# Reading a nanobody's interface with a bacterial sulfotransferase domain

Target, a sulfotransferase domain-containing protein from a Gammaproteobacteria bacterium: MFETLKEFNNIVISGPQRSGTRIAARIVVEDAKKIYIDEKDLNYHDFRLLEWYLDRGNVVIQCPGLCHLLHRITTSSTLIIMTIRPIEEILASEVRCWNDQSKLIELYKYGYSNGVISRIKYDFWNNHQKPILNERAREINYQSLERHPLFIKDRKNFRWDQTQ

Starting nanobody (VHH): QVQLQESGGGLVQAGGSLRLSCAASGNTEDIIVMGWYRQAPGKEREFVAAIIDGRSPYYADSVKGRFTISRDNAKNTVYLQMNSLKPEDTAVYYCASILEGYWGQGTQVTVSS

Modelled complex:
């Protein structure tokens, strides 16, 4: 992992909402010693802002709102990491988050259809995006992050998904 | 910037068939996943079917084997062929560009016994 991170100027971390993209990005930033760009710095889904930051270089970007557009990233020396989380865990996280943001997305609450949308995002990653990205694509399993010291600290100090 | 227009709804007897259409217009080249949702009176909106890139269909369990989704990329139109219709299929059917969050206005499907 660390050797691969040094080979790339930029690192993009994405996945379905609630798949652990923020914690994965914070772990990667600490190891890669690069500038962290949060999804809010992209207005959550502005692909042109993503390209602007990648052109400047030396960044780790967390962008779950763009997880279906990763194959369009052509900036050289950019590693793309998809966070992999079981659909049932994504659903559990969405329910907790939804209670705090109940007015944000009617489509989000009703349209995820017991995880079909997240499944579609992973299928599109596996069958379309990853073959195009080839050597630039990597995957991180969410469960492998749970034992990391930053994961424990981040949950206590950051309250990043408000799962409690 | 994207408009979705449904058509093909109506009244049909149980066991019958209908074909719904959804024409997409506007800035459509970024639409990856088209699909259908439905909402029966007094119930929450639910997923029915989706198609990725005109090739990979997904269905709710309640409609598998009876409904078929397809897409004509040249016409930017998605279709829902509904066979063996049941009274519980009665609902307003909504076309959606699922990942982009665009919705049509809905078309009524009524299945009488």
């Amino acid at each position: 992992m660390f050797e691969t991170l040094k080979e790339f100027n930029n690192i993009v971390i994405s996945g379905p909402q609630r798949s652990g993209t923020r914690i994965a990005a914070r772990i990667v930033v600490e190891d890669a010693k690069k500038i962290y760009i949060d999804e809010k710095d992209l207005n959550y889904h502005d692909f042109r802002l993503l390209e602007w930051y990648l052109d400047r270089g030396n960044v780790v970007i967390q962008c779950p709102g763009l997880c279906h557009l990763l194959h369009r990233i052509t900036t050289s020396s950019t590693l793309i990491i998809m966070t992999i989380r079981p659909i049932e865990e994504i659903l559990a996280s969405e329910v907790r988050c939804w209670n705090d943001q109940s007015k944000l997305i009617e489509l989000y609450k009703y349209g995820y259809s017991n995880g079909v949308i997240s499944r579609i995002k992973y299928d599109f990653w596996n069958n379309h995006q990853k073959p195009i990205l080839n050597e630039r694509a990597r995957e991180i399993n969410y469960q492998s992050l749970e034992r990391h010291p930053l994961f424990i600290k981040d949950r206590k100090n950051f309250r990043w998904d408000q799962t409690q | 910037q994207v408009q979705l227009q449904e058509s093909g709804g109506g009244l049909v007897q149980a066991g019958g068939s209908l074909r719904l259409s959804c024409a997409a217009s506007g800035n459509t080249e970024d639409i990856i996943v088209m699909g259908w949702y439905r909402q029966a009176p007094g119930k929450e909106r639910e997923f029915v079917a989706a198609i990725i890139d005109g090739r990979s269909p997904y269905y709710a369990d309640s409609v598998k084997g009876r409904f078929t989704i397809s897409r004509d990329n040249a016409k930017n139109t998605v279709y829902l062929q509904m066979n063996s219709l049941k009274p519980e299929d009665t609902a307003v059917y909504y076309c959606a560009s699922i990942l982009e969050g665009y919705w049509g206005q809905g078309t009524q499907v009524t299945v009488s016994s």

## The site

The nanobody faces a mostly helical surface, where the target's nonpolar L69, V116, I117, I120 and F124 lie among polar and charged residues such as H68, H71, R72, K121, D123 and H128. Initially, CDR1 reaches the target's R72 and F124, CDR2 lies along its stretch from R119 to F124, and CDR3 meets its H68, I117 and K121. The framework covers the region from target Y110 to V116.

All structures and changes in binding here come from computation, not experiment. Numbering runs sequentially along each chain, without an antibody scheme. Every replacement is in the nanobody, and each candidate is built on and compared with the reference, the best design so far.

## CDR1 and CDR2 against the helices

Q: What does V33L/I52L/Y58W do to the starting design?

A: It ranks worse. In CDR1, L33 touches target I120 as valine did. In CDR2, L52 keeps target F124 but loses I120, while W58 keeps I120 but gives up target R119 and the hydrogen bond to target D123. Tryptophan lacks tyrosine's hydroxyl, a plausible cost, though the three replacements cannot be separated.

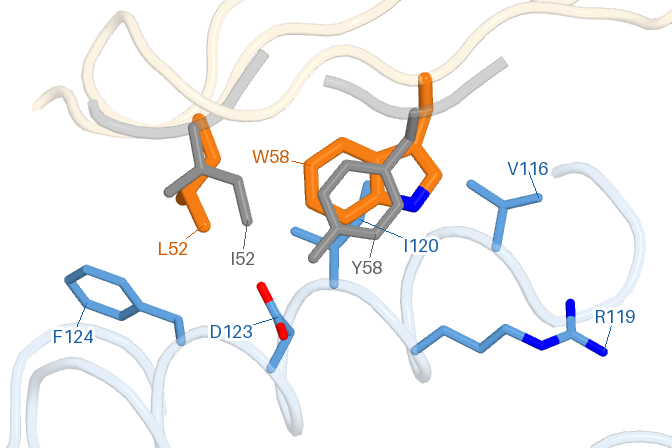
Y58W and I52L, with old side chains in gray, new ones in orange, and target V116, R119, I120, D123 and F124 in blue. Here and below, any dashes link polar atoms that lie close in one sampled model; the text follows the consensus of the predictions, so the two can differ.

Q: How does D30Y/I32Y, in CDR1, fare?

A: Computed binding goes up, and this becomes the reference. Y30 trades a salt bridge with target R72 for packing against R72 and L69. Where I32 met only target F124, Y32 also lies against L69 and H71 and hydrogen-bonds to H71 and R72. A ring with a polar tip seems suited to this mixed patch. Nanobody F47 also gains a backbone hydrogen bond with target Y112.

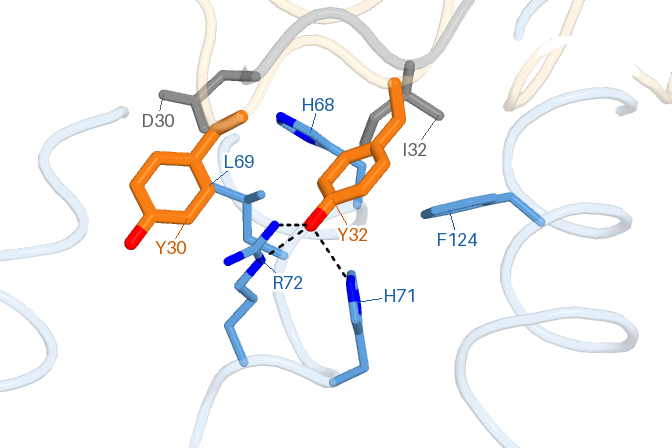
I32Y and D30Y beside target H68, L69, H71, R72 and F124.

Q: What follows from Y30V/A50G/Y58W?

A: A large predicted loss, with no reliable placement of the nanobody. In the reference, Y30 rests against target L69 and R72, A50 in CDR2 grazes target I120, and Y58 bonds to target D123. Shrinking the first two side chains and removing the third's hydroxyl could each contribute.

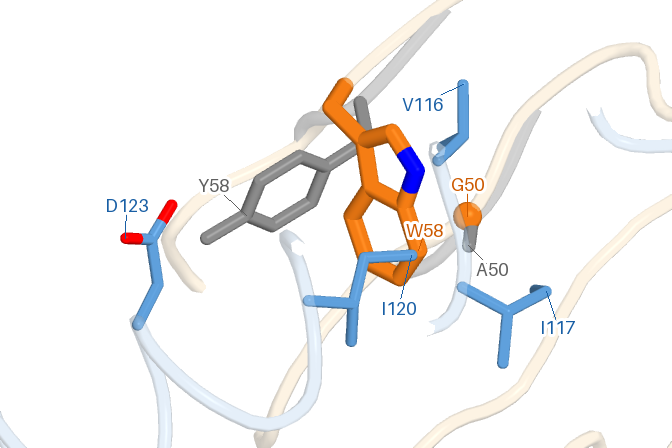
Y58W and A50G, overlaid on the earlier pose, with target V116, I117, I120 and D123.

Q: What happens in CDR2 with I52R/Y58Q?

A: The candidate ranks far worse, and its position on the target is uncertain. I52 and Y58 both lie against target I120, with I52 also reaching F124. Flexible polar side chains probably cover this greasy surface poorly.

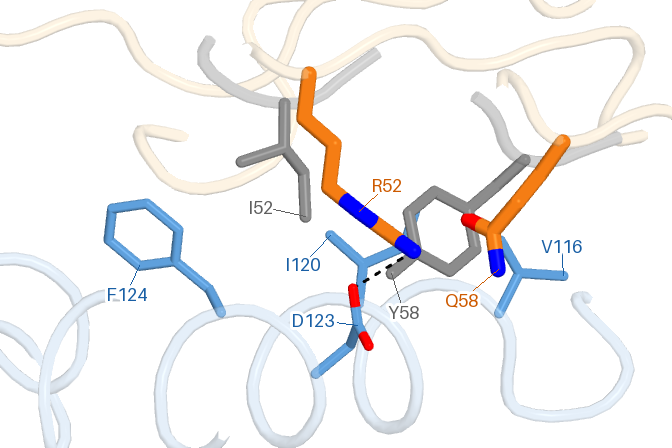
Y58Q and I52R near target V116, I120, D123 and F124.

Q: What is the effect of E29R/Y32K/E100D?

A: It is expected to reduce affinity. R29 loses the salt bridge that E29 made with target R72. K32 retains target F124 but none of tyrosine's other contacts, and both new positive charges may be unwelcome near R72. In CDR3, D100 preserves the hydrogen bond to target H68, which points suspicion toward CDR1.

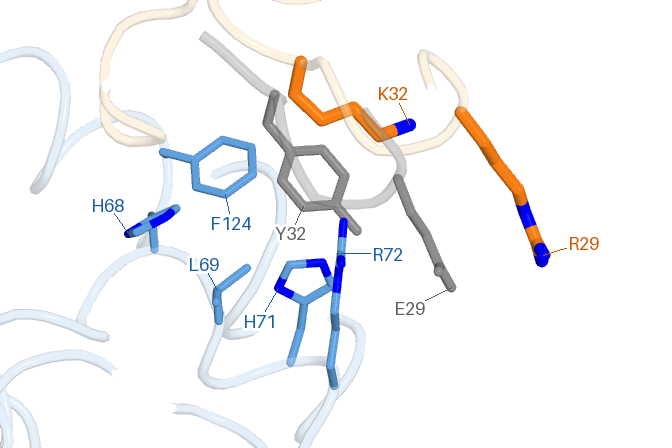
Y32K and E29R with target H68, L69, H71, R72 and F124.

## The rim at target H68 and R72

Q: How does Y30D/E100D compare with the reference?

A: It ranks about the same, so the reference stays. D30 restores the salt bridge to target R72 in place of tyrosine's packing. D100 still bonds to target H68, as the backbone of nanobody L99 now does too. Position 30 appears to accept either way of engaging R72.

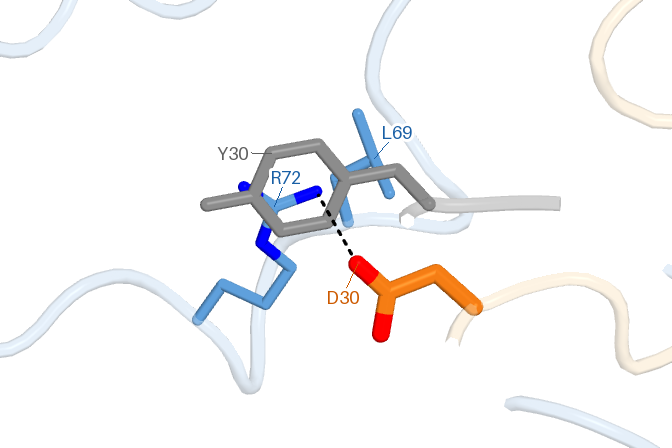
Y30D next to target L69 and R72.

Q: And Y30D/E100N?

A: Computed binding is essentially unchanged, and the reference is kept. D30 again pairs with target R72, while N100 only brushes target H68, losing the hydrogen bond. That bond thus looks dispensable here. Since both D30 candidates hold level, Y32 probably supplied most of the earlier CDR1 gain.

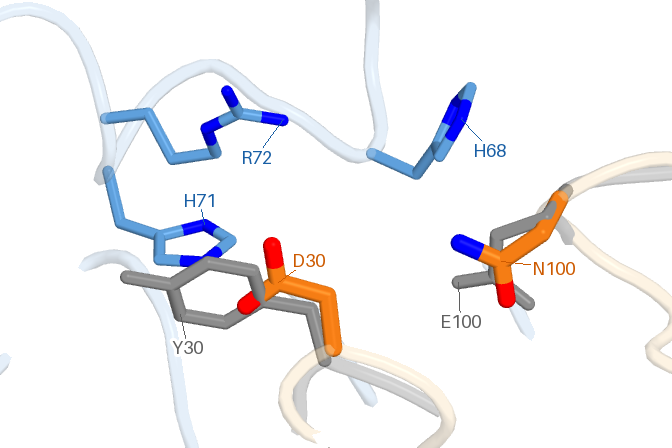
Y30D and E100N, with the old nanobody overlaid on the new pose, near target H68, H71 and R72.

## The CDRs around target F124 and K121

Q: Where does Y32R/I98Y/G101F rank?

A: Far worse, with no dependable model of the complex. Arginine removes the ring that fitted among target L69, H71 and F124. In CDR3, I98 lightly touches target Y110 and I117, and G101 just reaches target K109. Such slight contact need not mean there is room for aromatic rings.

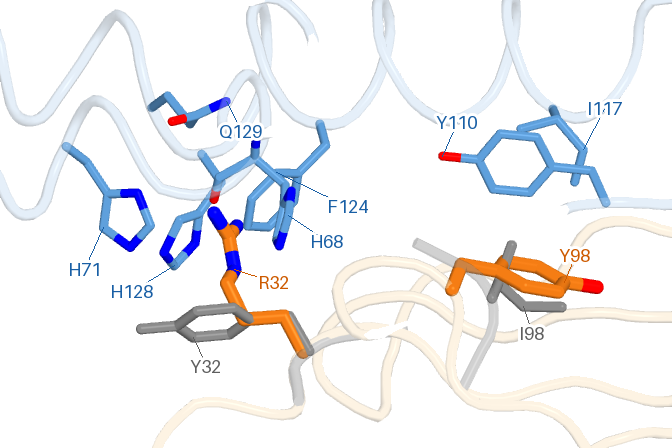
Y32R and I98Y, overlaid on the earlier pose, with target H68, H71, Y110, I117, F124, H128 and Q129.

Q: What does Y32W/Y58R bring?

A: The nanobody is predicted to bind much more weakly, and its docking is unresolved. Both replaced tyrosines combine packing with hydrogen bonding, Y32 to target H71 and R72, and Y58 to target D123. Arginine might in principle pair with D123, and tryptophan remains aromatic, but together they do not substitute.

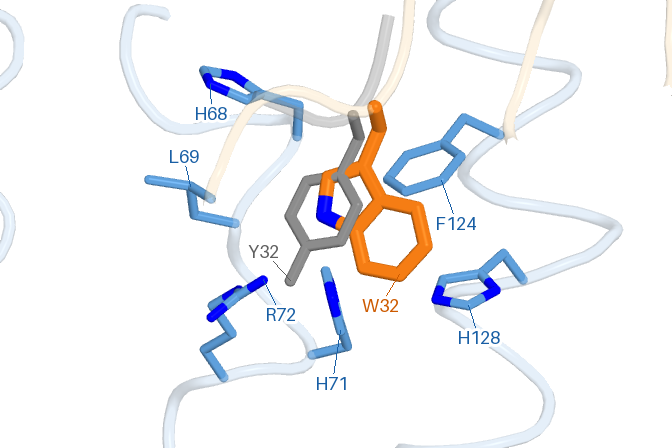
Y32W among target H68, L69, H71, R72, F124 and H128.

Q: What comes of D53E/L99P?

A: Computed binding goes down sharply, and the nanobody shifts. In CDR2, E53 exchanges aspartate's hydrogen bond to target H128 for one to H71 and a salt bridge to R72. In CDR3, P99 loses leucine's packing against target H68 and K121, only skimming K121 and Y110. Nanobody Y32 lets go of target H71, and Y30 leaves target R72 for R48. New polar contacts apparently cannot make up for the disturbed fit.

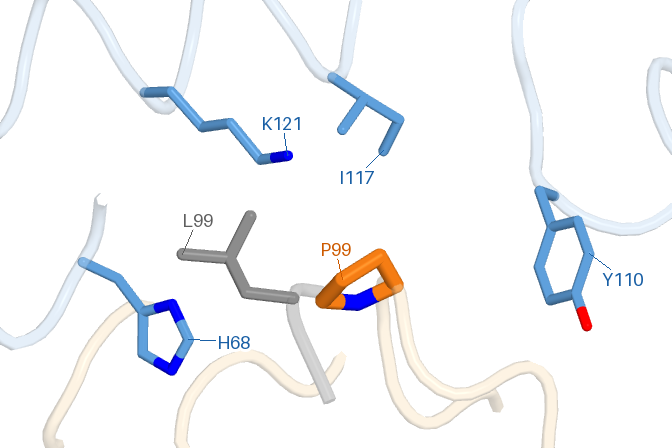
L99P with target H68, Y110, I117 and K121.

Q: How does T28I/I98V/E100D perform?

A: It gives a predicted gain, and all three replacements carry forward. Position 28, in CDR1, makes no lasting contact before or after. V98 grazes target I117 as isoleucine did but no longer reaches Y110, and D100 keeps the bond to target H68. These contacts do not explain the gain.

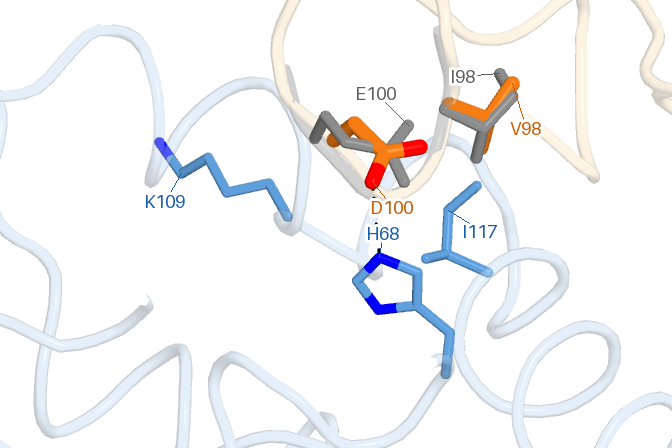
E100D and I98V near target H68, K109 and I117.

Q: What does Y30W/L99I change?

A: The candidate ranks worse. W30 stays against target R72 and adds the target's F47, while I99 meets target H68 and K121 just as leucine did. The contacts show no clear cause, although isoleucine's branch near the backbone or tryptophan's bulk may fit less well.

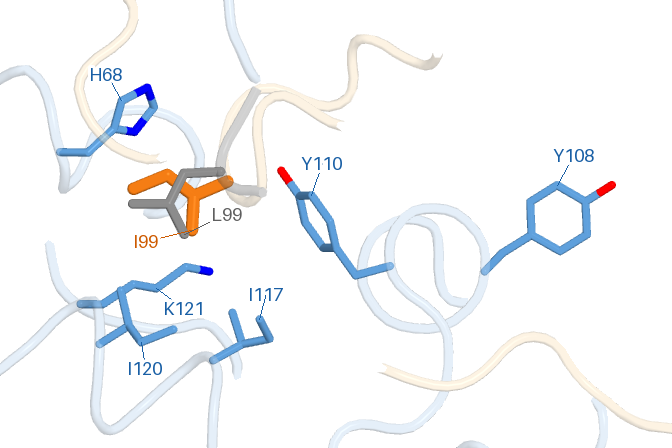
L99I with target H68, Y108, Y110, I117, I120 and K121.

## CDR2, the D123 edge and neighboring loops

Q: What is the result of G54E/P57K, in CDR2?

A: It is expected to enhance affinity and becomes the reference. Neither position touches the target consistently, before or after. Elsewhere, nanobody Y32 regains contact with target L69, and I52 gains target H128. Replacing glycine and proline changes backbone preferences, so the effect may come indirectly through loop shape.

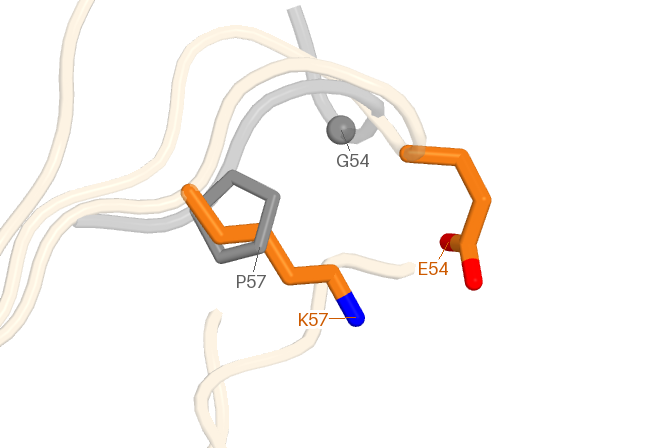
G54E and P57K, with the old nanobody overlaid on the new pose and no target residue close enough to draw.

Q: How does Y58D/D100G turn out?

A: The predicted loss is large, and the binding position moves. Y58 covered target V116 and I120 and bonded to D123, whereas D58 merely skims V116 and may be repelled by D123. G100 loses target H68. CDR1 is displaced too: nanobody I28 now meets target F124 and H128, while Y32 loses its bond to target H71.

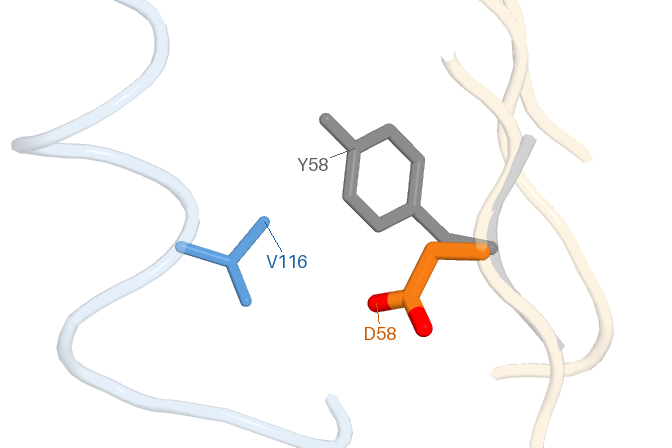
Y58D, with the old nanobody overlaid on the new pose, beside target V116.

Q: What about Y30Q/Y58S?

A: It ranks far worse, and no trustworthy binding arrangement emerges. Glutamine removes the ring lying against target R72. Serine keeps a hydroxyl at position 58 but is probably too short to cover target V116 and I120 while reaching D123.

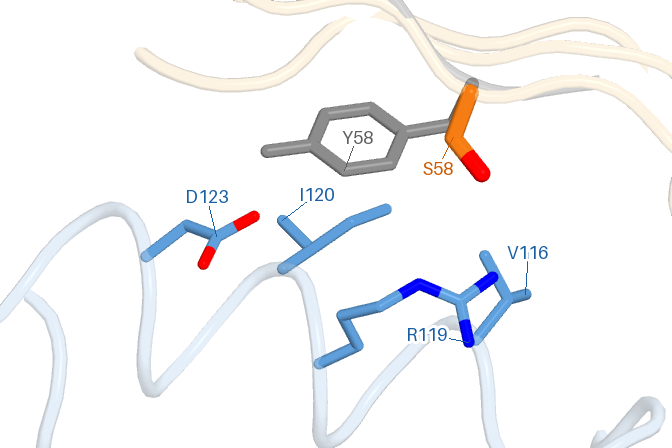
Y58S, overlaid on the earlier pose, with target V116, R119, I120 and D123.

Q: What is predicted for Y32F/L99A/G101W?

A: A steep fall in computed binding, with the nanobody's placement in doubt. F32 lacks the hydroxyl for bonding to target H71, A99 has little to lay against target H68 and K121, and W101 adds bulk near target K109 and Y110. Any of these could matter, so the hydroxyl's own worth remains open.

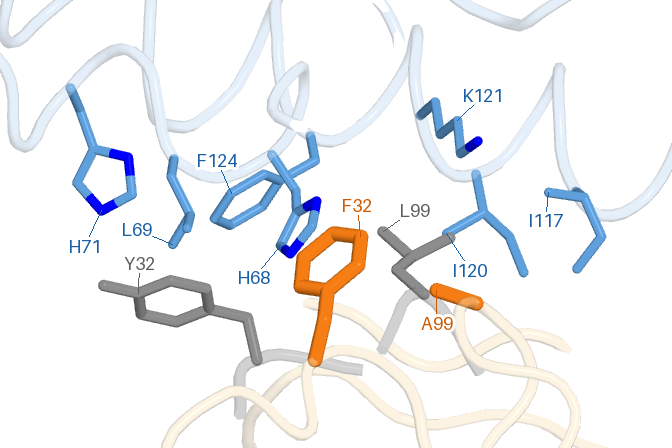
Y32F and L99A with target H68, L69, H71, I117, I120, K121 and F124.

Q: How does I52V/L99Y compare?

A: It is predicted to bind far more weakly. V52 keeps target F124 but loses H128. Y99 adds target C67 to leucine's partners, H68 and K121, and CDR1 gains contacts, but nanobody Y58 loses target V116. The contacts hardly account for so large a drop, though the bigger ring may strain the fit.

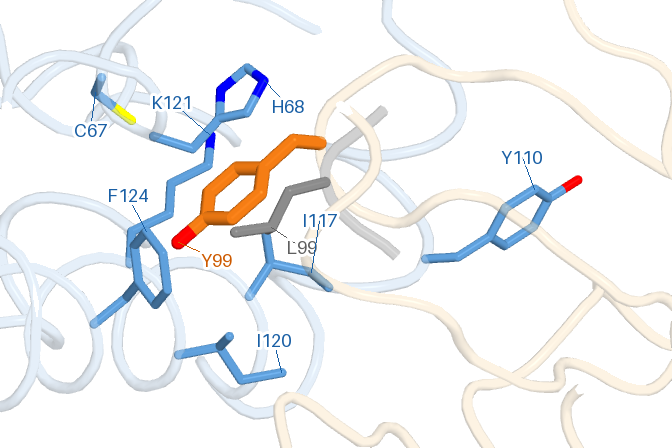
L99Y among target C67, H68, Y110, I117, I120, K121 and F124.

## What this target wants

The best design overall carries T28I/D30Y/I32Y/G54E/P57K/I98V/E100D. It ranks far better than the start, and its interface is predicted with confidence.

Final nanobody: QVQLQESGGGLVQAGGSLRLSCAASGNIEYIYVMGWYRQAPGKEREFVAAIIDERSKYYADSVKGRFTISRDNAKNTVYLQMNSLKPEDTAVYYCASVLDGYWGQGTQVTVSS

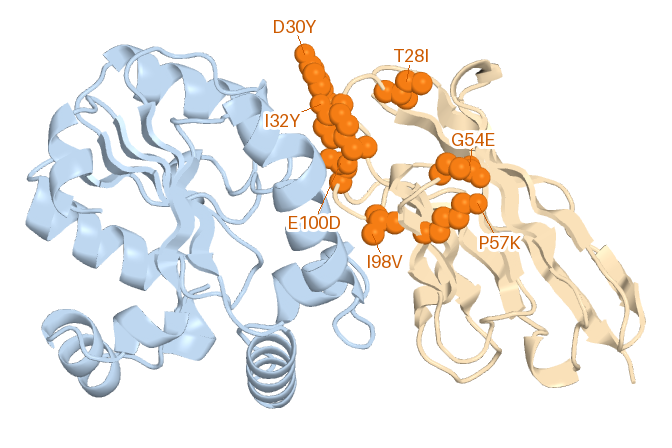
The final complex, with the target in pale blue, the nanobody in pale orange and side chains that differ from the start as orange spheres.

The predictions favor tyrosine at nanobody positions 32 and 58, each combining packing with a hydrogen bond. Y32 sits among target L69, H71 and F124 and bonds to H71, while Y58 covers target V116 and I120 and bonds to D123. They also favor medium-sized aliphatic side chains: I52 against target F124 and H128, and L99 against target H68 and K121. Every candidate that gives up one of these four residues ranks worse, though always with other replacements present.

Around them, nanobody V33 meets target I120, D53 bonds to target H128, and framework Y37 and F47 rest against target G111, S113 and V116. The rim appears more tolerant, with tyrosine or aspartate at position 30 facing target R72, and glutamate, aspartate or asparagine at position 100 beside target H68. I28, V98, E54 and K57 are worth retaining because they arrive in favored candidates, despite little or no direct contact.

The predictions argue against positive charge in CDR1 near target R72, polar substitutes at positions 52 and 58, and added aromatic bulk or proline in CDR3. Extra contacts appear to be of little use when the main side chains lose their fit.